Mutations in a minibinder against a peptidase C39-like protein

A phenylalanine at the end of a β-strand marks this site on a peptidase C39-like domain-containing protein from the Bacteroidota/Chlorobiota group. Nearby lie a tyrosine-bearing helix and the C-terminal methionine. The structures and binding effects described here were all computed, and none was measured.

Target sequence: MKKYPLFALLLFLSCSTEPAEVLPPSSELDIPLLTQSIPSRSWATCGRMIYLYRDTSFTMSECELMSAVRYMQIDCCAQPDSCDTTYTTIGIAAGLSAAVNRAYMQFFGTPPLEQMHEYFHEYHVPILVLTKGSPHESAGHFVVVRGLRFVDEKYNPVMLVNDPLGYFSSEMRYREFQDVCVSAAFLM

Starting minibinder, 63 residues: MRMELDGNILRIYRDDEDSPRAEIVLPVGPSDLDEDDPDSEVVSDLPGMRVTIRPGSFLVEFL

Modelled complex:
Amino acid sequence: MKKYPLFALLLFLSCSTEPAEVLPPSSELDIPLLTQSIPSRSWATCGRMIYLYRDTSFTMSECELMSAVRYMQIDCCAQPDSCDTTYTTIGIAAGLSAAVNRAYMQFFGTPPLEQMHEYFHEYHVPILVLTKGSPHESAGHFVVVRGLRFVDEKYNPVMLVNDPLGYFSSEMRYREFQDVCVSAAFLM
Amino acid sequence: MRMELDGNILRIYRDDEDSPRAEIVLPVGPSDLDEDDPDSEVVSDLPGMRVTIRPGSFLVEFL
């Protein structure tokens, strides 16, 4: 009894392979990483990162940016102690956007992945993120997300993170990011 | 998806929800219209969309 026909049939069946998963194109923005000079002021340092990305001739210092954003009309360069306010809501996007007369889009949770990817890839829009907190800003800590890298998983890319304190990883999986993200704003 | 304009705030809802999923805050709103011109409009060009505000209405165009 000949057993060779079964072996030949197995060879033909083994040629059926699924194509590799088609990953979306990675996208990252050339947003400079700045280190915060005062541990409680991540919002101001993140604001400077975004302004420098938009306009490389931007020259405001941290205290000048803080003066431009505050409601109280305080000169934060002359009176730095009067500006030692921690902002812990995504509402700071209003001040950052009003100072340059731009629109913004805010989310009261983690933005949808597809929308973040579209805004990075198609429109080059930086994302300001309020996280659950850091040792210096326990009620909330700001970071900038500057891109998505699709390495191996379509629905769990690597987030590219600029943390002015260096507390959060500069590279986070999207699922890790979902665990720490409180809210976000697309600063258009 | 539903959209509502409240001043310069464009609120974005899922069809079955009362809480917005997102808000777009525009640099201009209905207060920037000429009250005496029924053809007055203000336009915001945003990434991937255009918002046109007219007396009593608004239009969102996706690009």

In the starting model, the binder's third strand paired with the target strand Y104–F107 through backbone hydrogen bonds, from binder E23 to target Q106 and from binder V25 to target Y104. Binder L46 and P47 formed a second contact patch around target M188. Mutations always refer to the binder, and each mutant was made from, and compared with, the best design so far.

(1) A22M lengthened a third-strand alanine that rested against target F107. Predicted engagement of the target waned sharply. The mutant could not be placed on the target with confidence, which suggested that there was too little room for methionine beside the paired strands.

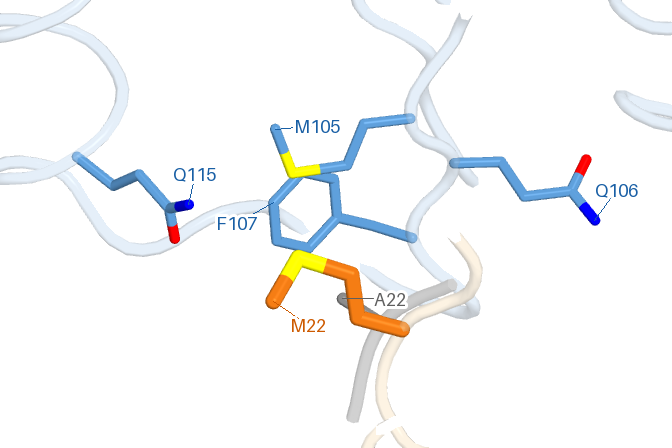
A22M near target M105, Q106, F107 and Q115, with the old side chain in gray, the new one in orange and target residues in blue. Each close-up shows one of several predicted models, with close polar atoms joined by dashes; the description keeps to bonds found in a majority of the models.

(2) M49E put a negative charge in the fifth strand, where methionine had only grazed target Y119. With it in place, the binder was expected to bind worse. Glutamate grazed Y119 just as lightly, so the contacts did not explain the loss; a charged group may have been costly in a partly sheltered position.

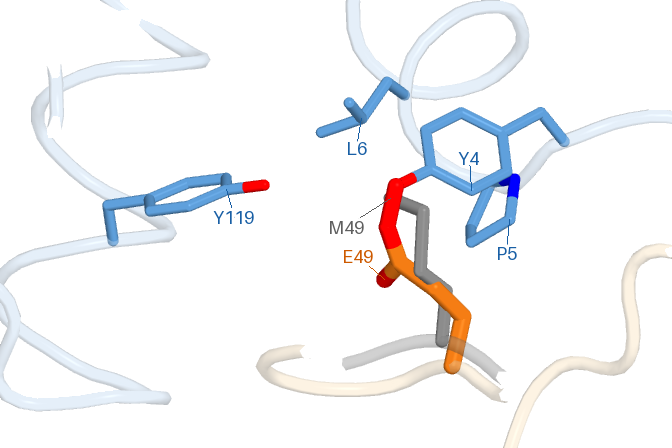
M49E near target Y119 and Y4, with the old binder laid onto the new pose.

(3) I24M/P47Y/G48A altered both patches. Binder I24 had lain against target M105, the loop residue P47 against target Y123, V125 and M188, and G48 at the fringe of Y123. Following these mutations, the target was predicted to be bound far worse, and no reliable complex emerged. Replacing a proline and its neighboring glycine could have reshaped the loop, although the mutant could not separate this from the change in the strand.

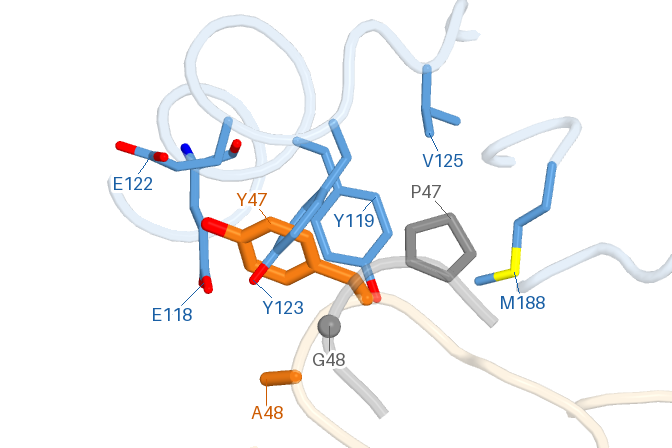
P47Y and G48A near target Y119, Y123, V125 and M188, with the mutant laid onto the earlier design's pose.

(4) P47I changed only the proline nestled among target Y123, V125 and M188. The mutant was computed to bind much less strongly, and its position on the target was uncertain. Since isoleucine is also nonpolar, hydrophobicity alone appeared insufficient. Proline's compact ring and restricted backbone probably gave the loop a shape that fitted this patch.

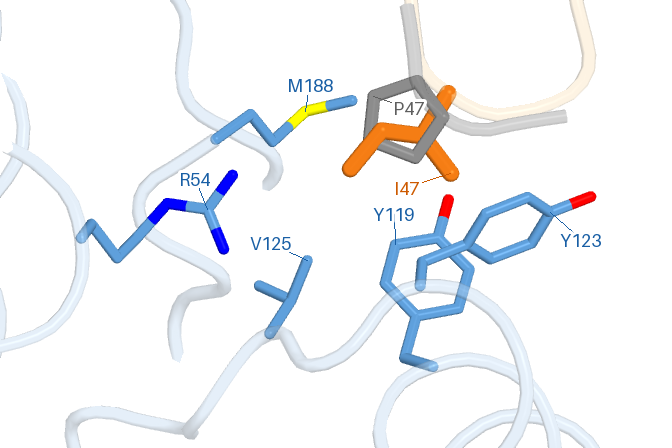
P47I near target Y119, Y123, V125 and M188.

(5) V25F enlarged a strand residue that touched target Y104 and hydrogen-bonded to its backbone. The predicted affinity stayed about where it was, and the mutation was not retained. Phenylalanine kept both interactions. Binder P20 gained contact with target F108, and binder R21 hydrogen-bonded to the backbones of F108 and T110, while binder P27 left target A103. Position 25 seemed to have room for a ring but to draw no net benefit from it.

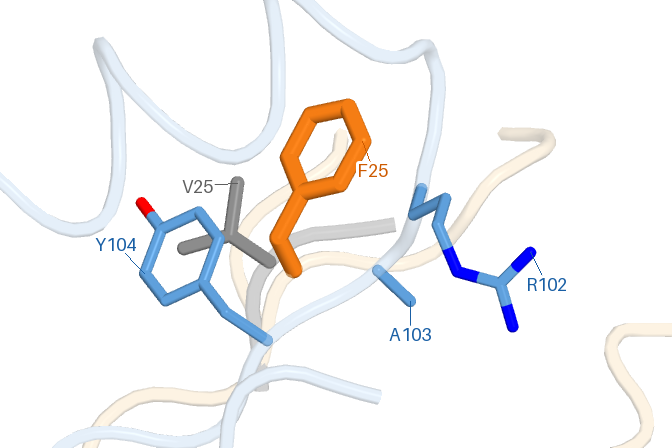
V25F near target R102, A103 and Y104.

(6) I24V trimmed a methyl group from the strand residue facing target M105. Modelled engagement intensified, and this mutant became the best design so far. Valine still met M105, and binder L46 now reached target A103, although binder E23 lost a hydrogen bond to target Q106 while keeping its backbone pairing. Valine retains the β-branching that favors strands, and its smaller size may have let the two surfaces settle together more comfortably.

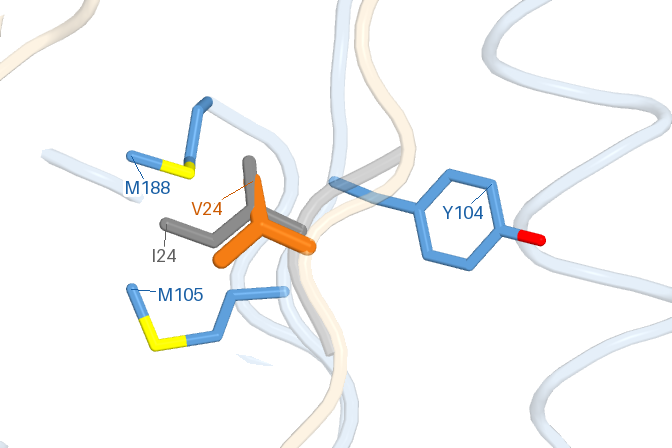
I24V near target Y104, M105 and M188.

(7) P20S/L26Y/L46N replaced two loop residues that skimmed the target, P20 at F108 and L26 at A103, and a fourth-strand leucine lying against target A103 and M188. With these in place, the binder was predicted to bind worse. It adopted a different pose, in which Y26 touched and hydrogen-bonded to target Y104, while S20 and N46 made no lasting contact. Polar asparagine was plausibly a poor partner for alanine and methionine, but its share of the loss was not isolated.

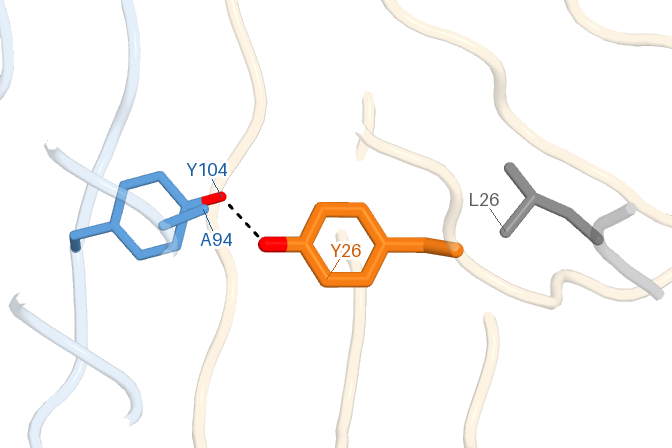
L26Y near target A94 and Y104, with the old binder laid onto the new pose.

(8) R21A shortened a third-strand arginine that brushed target Q106, F107, F108, P112 and Q115. Following the mutation, the target was expected to be bound far worse. Alanine no longer reached P112 or Q115, and binder L46 lost target A103. Light as arginine's contacts were, a large side chain extending toward P112 may have helped to seat this end of the strand.

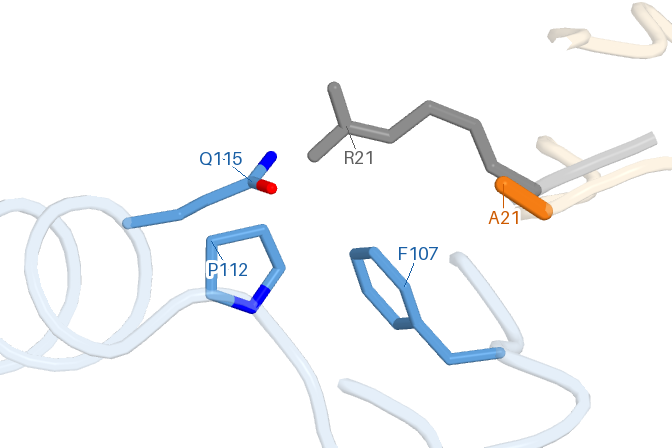
R21A near target F107, P112 and Q115.

(9) M3L/A22V/P55K combined a change at the alanine against target F107 with changes at M3 in the first strand and P55 in a loop, neither of which had stable target contacts. The mutant was predicted to bind less strongly. V22 touched target M105 as well as F107, binder R21 gained a backbone hydrogen bond to target F108, and L3 and K55 stayed clear of the interface. Additional contacts thus did not ensure a better prediction. Crowding at position 22 would agree with A22M, though the remote mutations could also have affected the fold.

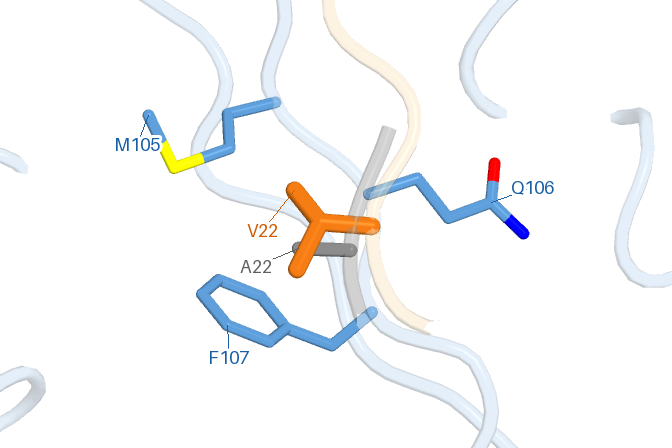
A22V near target M105, Q106 and F107.

(10) A22L placed leucine at the alanine facing target F107, with no accompanying change. The computed affinity fell steeply, and the model gave no dependable binding arrangement. Together with the methionine and valine mutants, this pointed to a tight space suited to little more than a methyl group.

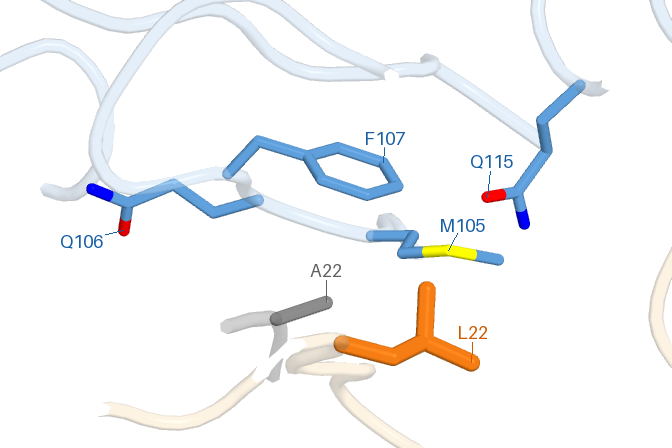
A22L near target M105, Q106, F107 and Q115, with the mutant laid onto the earlier design's pose.

(11) E23Q/V25M/P47K changed both backbone-paired residues, E23 (against target Q106 and F108) and V25 (against target Y104), along with P47. In the best design so far, this proline lay against target Y119, Y123, V125 and M188 and hydrogen-bonded to Y119 through its backbone. Predicted engagement waned greatly. Q23 and M25 preserved their predecessors' contacts, and binder P20 and R21 gained contacts with F108, while L46 lost target A103. K47 kept the hydrogen bond and Y123, but gave up the other nonpolar contacts and brought a positive charge close to target R54. Poorer packing and repulsion made lysine the likeliest cause, though it was not tested alone.

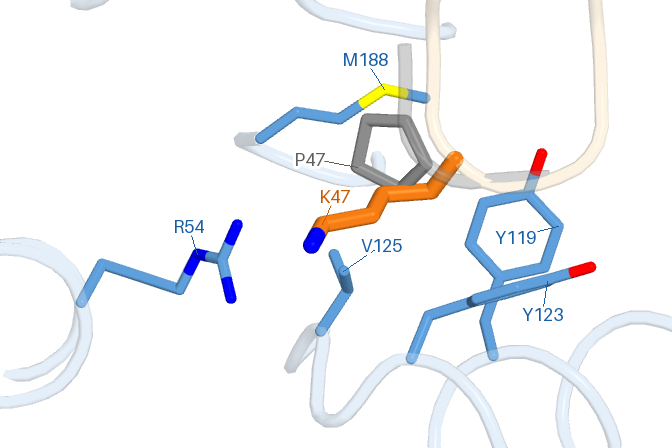
P47K near target R54, Y119, Y123, V125 and M188.

(12) S44E introduced an acidic side chain at a fourth-strand serine with no consistent target contact. With it in place, the binder was predicted to bind better, and the mutation was carried forward alongside I24V. E44 did not touch the target either, but binder E23 recovered its hydrogen bond to target Q106, and binder P27 gained target N101 and R102. The benefit was presumably indirect, through the binder's conformation or overall charge.

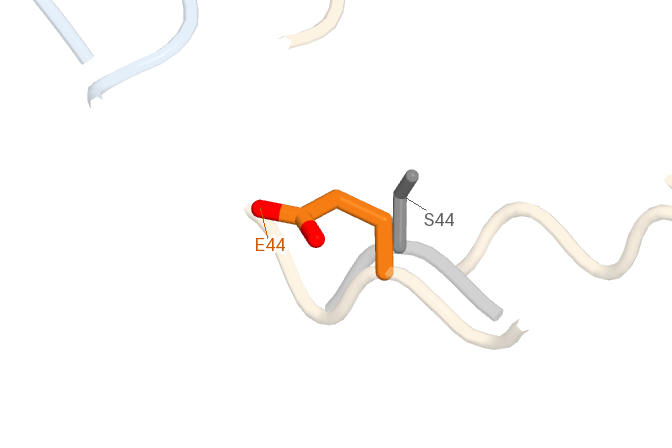
S44E, with no target residue close enough to be drawn.

(13) R21K/L26N/L46Y replaced the arginine that brushed target Q106–F108 and P112, the loop leucine at the edge of target A103, and the strand leucine against A103 and M188. Following these mutations, the target was predicted to be bound much worse. N26 and Y46 touched the same residues as before, whereas K21 fell short of P112. This echoed R21A and hinted that positive charge could not substitute for reach, but the contacts changed too little to assign a cause.

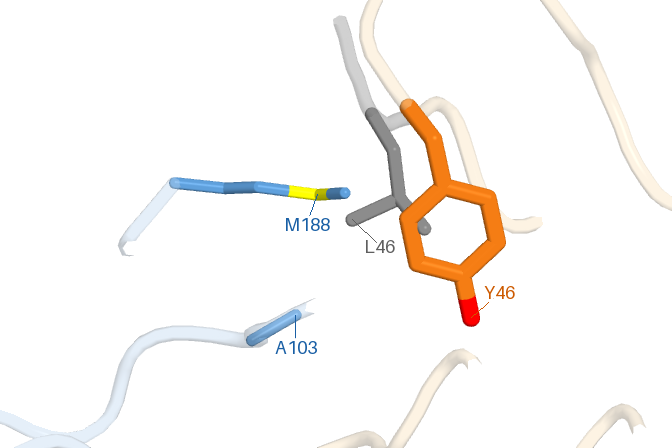
L46Y near target A103 and M188.

(14) P20M replaced the loop proline just before the third strand, which only skimmed target F108. The mutant was expected to bind far less strongly. Methionine found no stable partner, and in the other patch binder L46 lost target A103 and binder P47 lost its packing against target Y119. The proline probably mattered by constraining the entry into the strand, and hence the orientation of the whole binder.

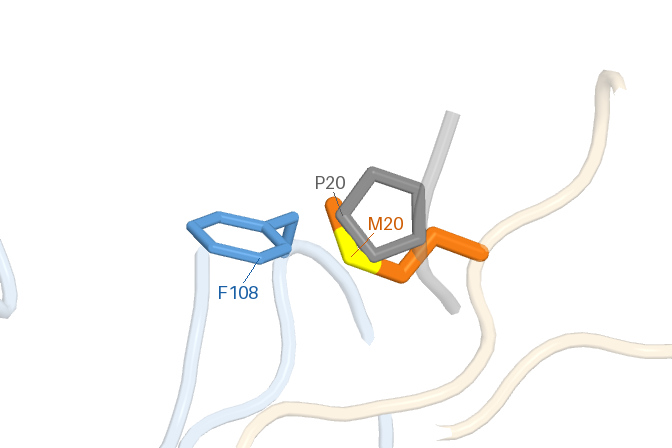
P20M near target F108.

(15) E23S/V25L/P27T altered the length of the pairing segment. E23 had hydrogen-bonded to target Q106 and touched both it and F108, V25 had paired with target Y104, and P27 had rested on target N101, R102 and A103. The modelled affinity fell heavily, and no trustworthy pose remained. Because position 25 had tolerated phenylalanine, shortening E23 or making position 27 polar seemed the likelier cause, but neither was isolated.

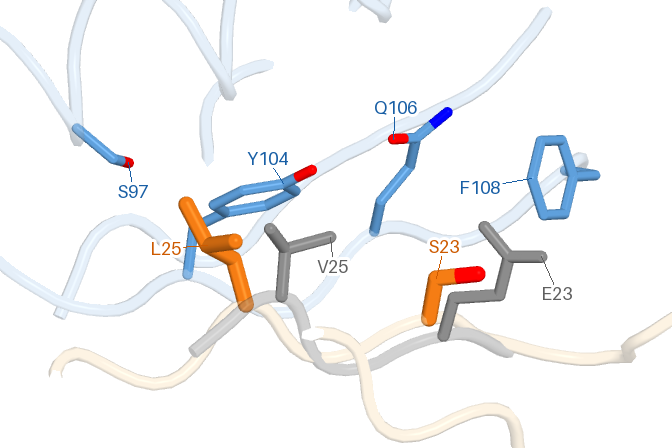
E23S and V25L near target S97, Y104, Q106 and F108.

(16) R21Y/P27V/S57D changed the arginine that lightly touched target Q106–F108 and P112, the proline against target N101–A103, and a sixth-strand serine away from the interface. Predicted engagement intensified, and the mutant became the best design so far. Y21 settled firmly against F107 and P112, V27 retained the proline's partners, and D57 made no lasting contact; binder L46 lost target A103. Aromatic rings pair well with phenylalanine and proline, making Y21 an attractive explanation, although the gain could be credited only to the combination.

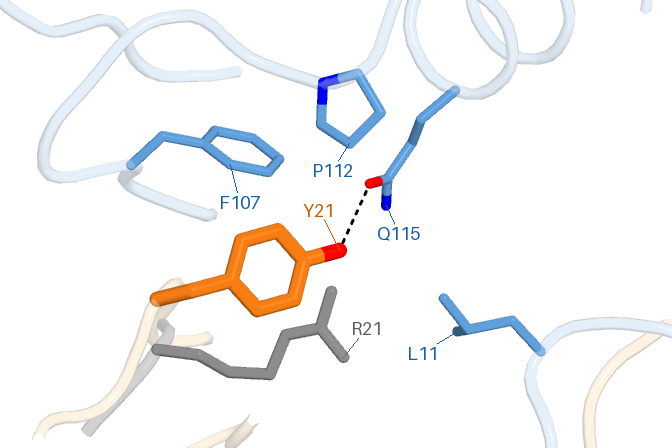
R21Y near target L11, F107, P112 and Q115.

(17) Y21M/P47L/L63W replaced the tyrosine against target F107 and P112, the proline among target Y119, Y123, V125 and M188, and the terminal leucine that grazed Y123. With these in place, the binder was predicted to bind far worse. M21 formed a backbone hydrogen bond to target F108 but lost the tyrosine's packing. L47 kept Y123, V125 and the hydrogen bond to Y119, yet no longer lay against Y119 or M188, and W63 merely brushed target E118 and Y123. Thinner packing in both patches probably contributed.

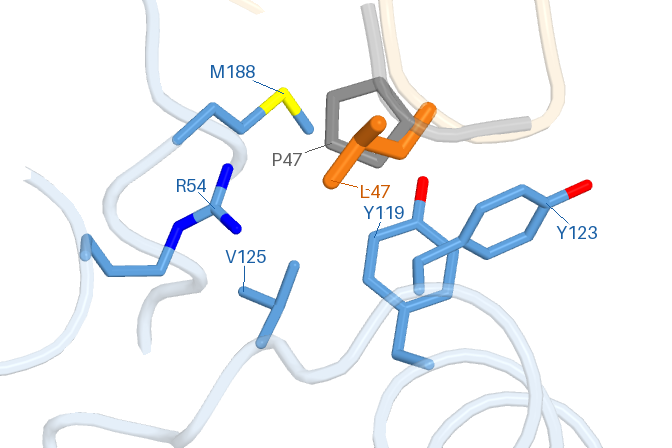
P47L near target R54, Y119, Y123, V125 and M188.

The best design overall was mutant 16, carrying R21Y/I24V/P27V/S44E/S57D. It was predicted to bind far better than the starting design, with a confidently modelled interface.

Final sequence: MRMELDGNILRIYRDDEDSPYAEVVLVVGPSDLDEDDPDSEVVEDLPGMRVTIRPGDFLVEFL

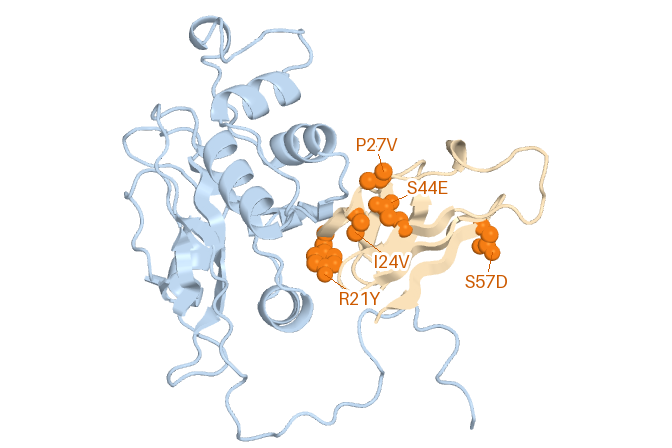
The final complex, with the target in pale blue, the binder in pale orange and side chains that differ from the start as orange spheres.

The predictions favored a binder strand paired through positions 23 and 25 with target Q106 and Y104. Along it, they favored a large residue at 21 reaching target F107 and P112, with tyrosine in the best design, alanine at 22 against F107, and valine at 24 against target M105. Glutamate at 23 supplied a further hydrogen bond to Q106 and contact with F108. Position 25 accepted valine or phenylalanine, and proline or valine at 27 covered target N101–A103. In the second patch, the favored arrangement was leucine at 46 against target M188 and proline at 47 among target Y119, Y123, V125 and M188. Away from the interface, proline at 20 and glutamate at 44 were also preferred. The predictions argued against enlarging position 22, shortening 21 to alanine, placing glutamate at 49 and replacing P20 or P47, and, less certainly, against a positive charge near target R54.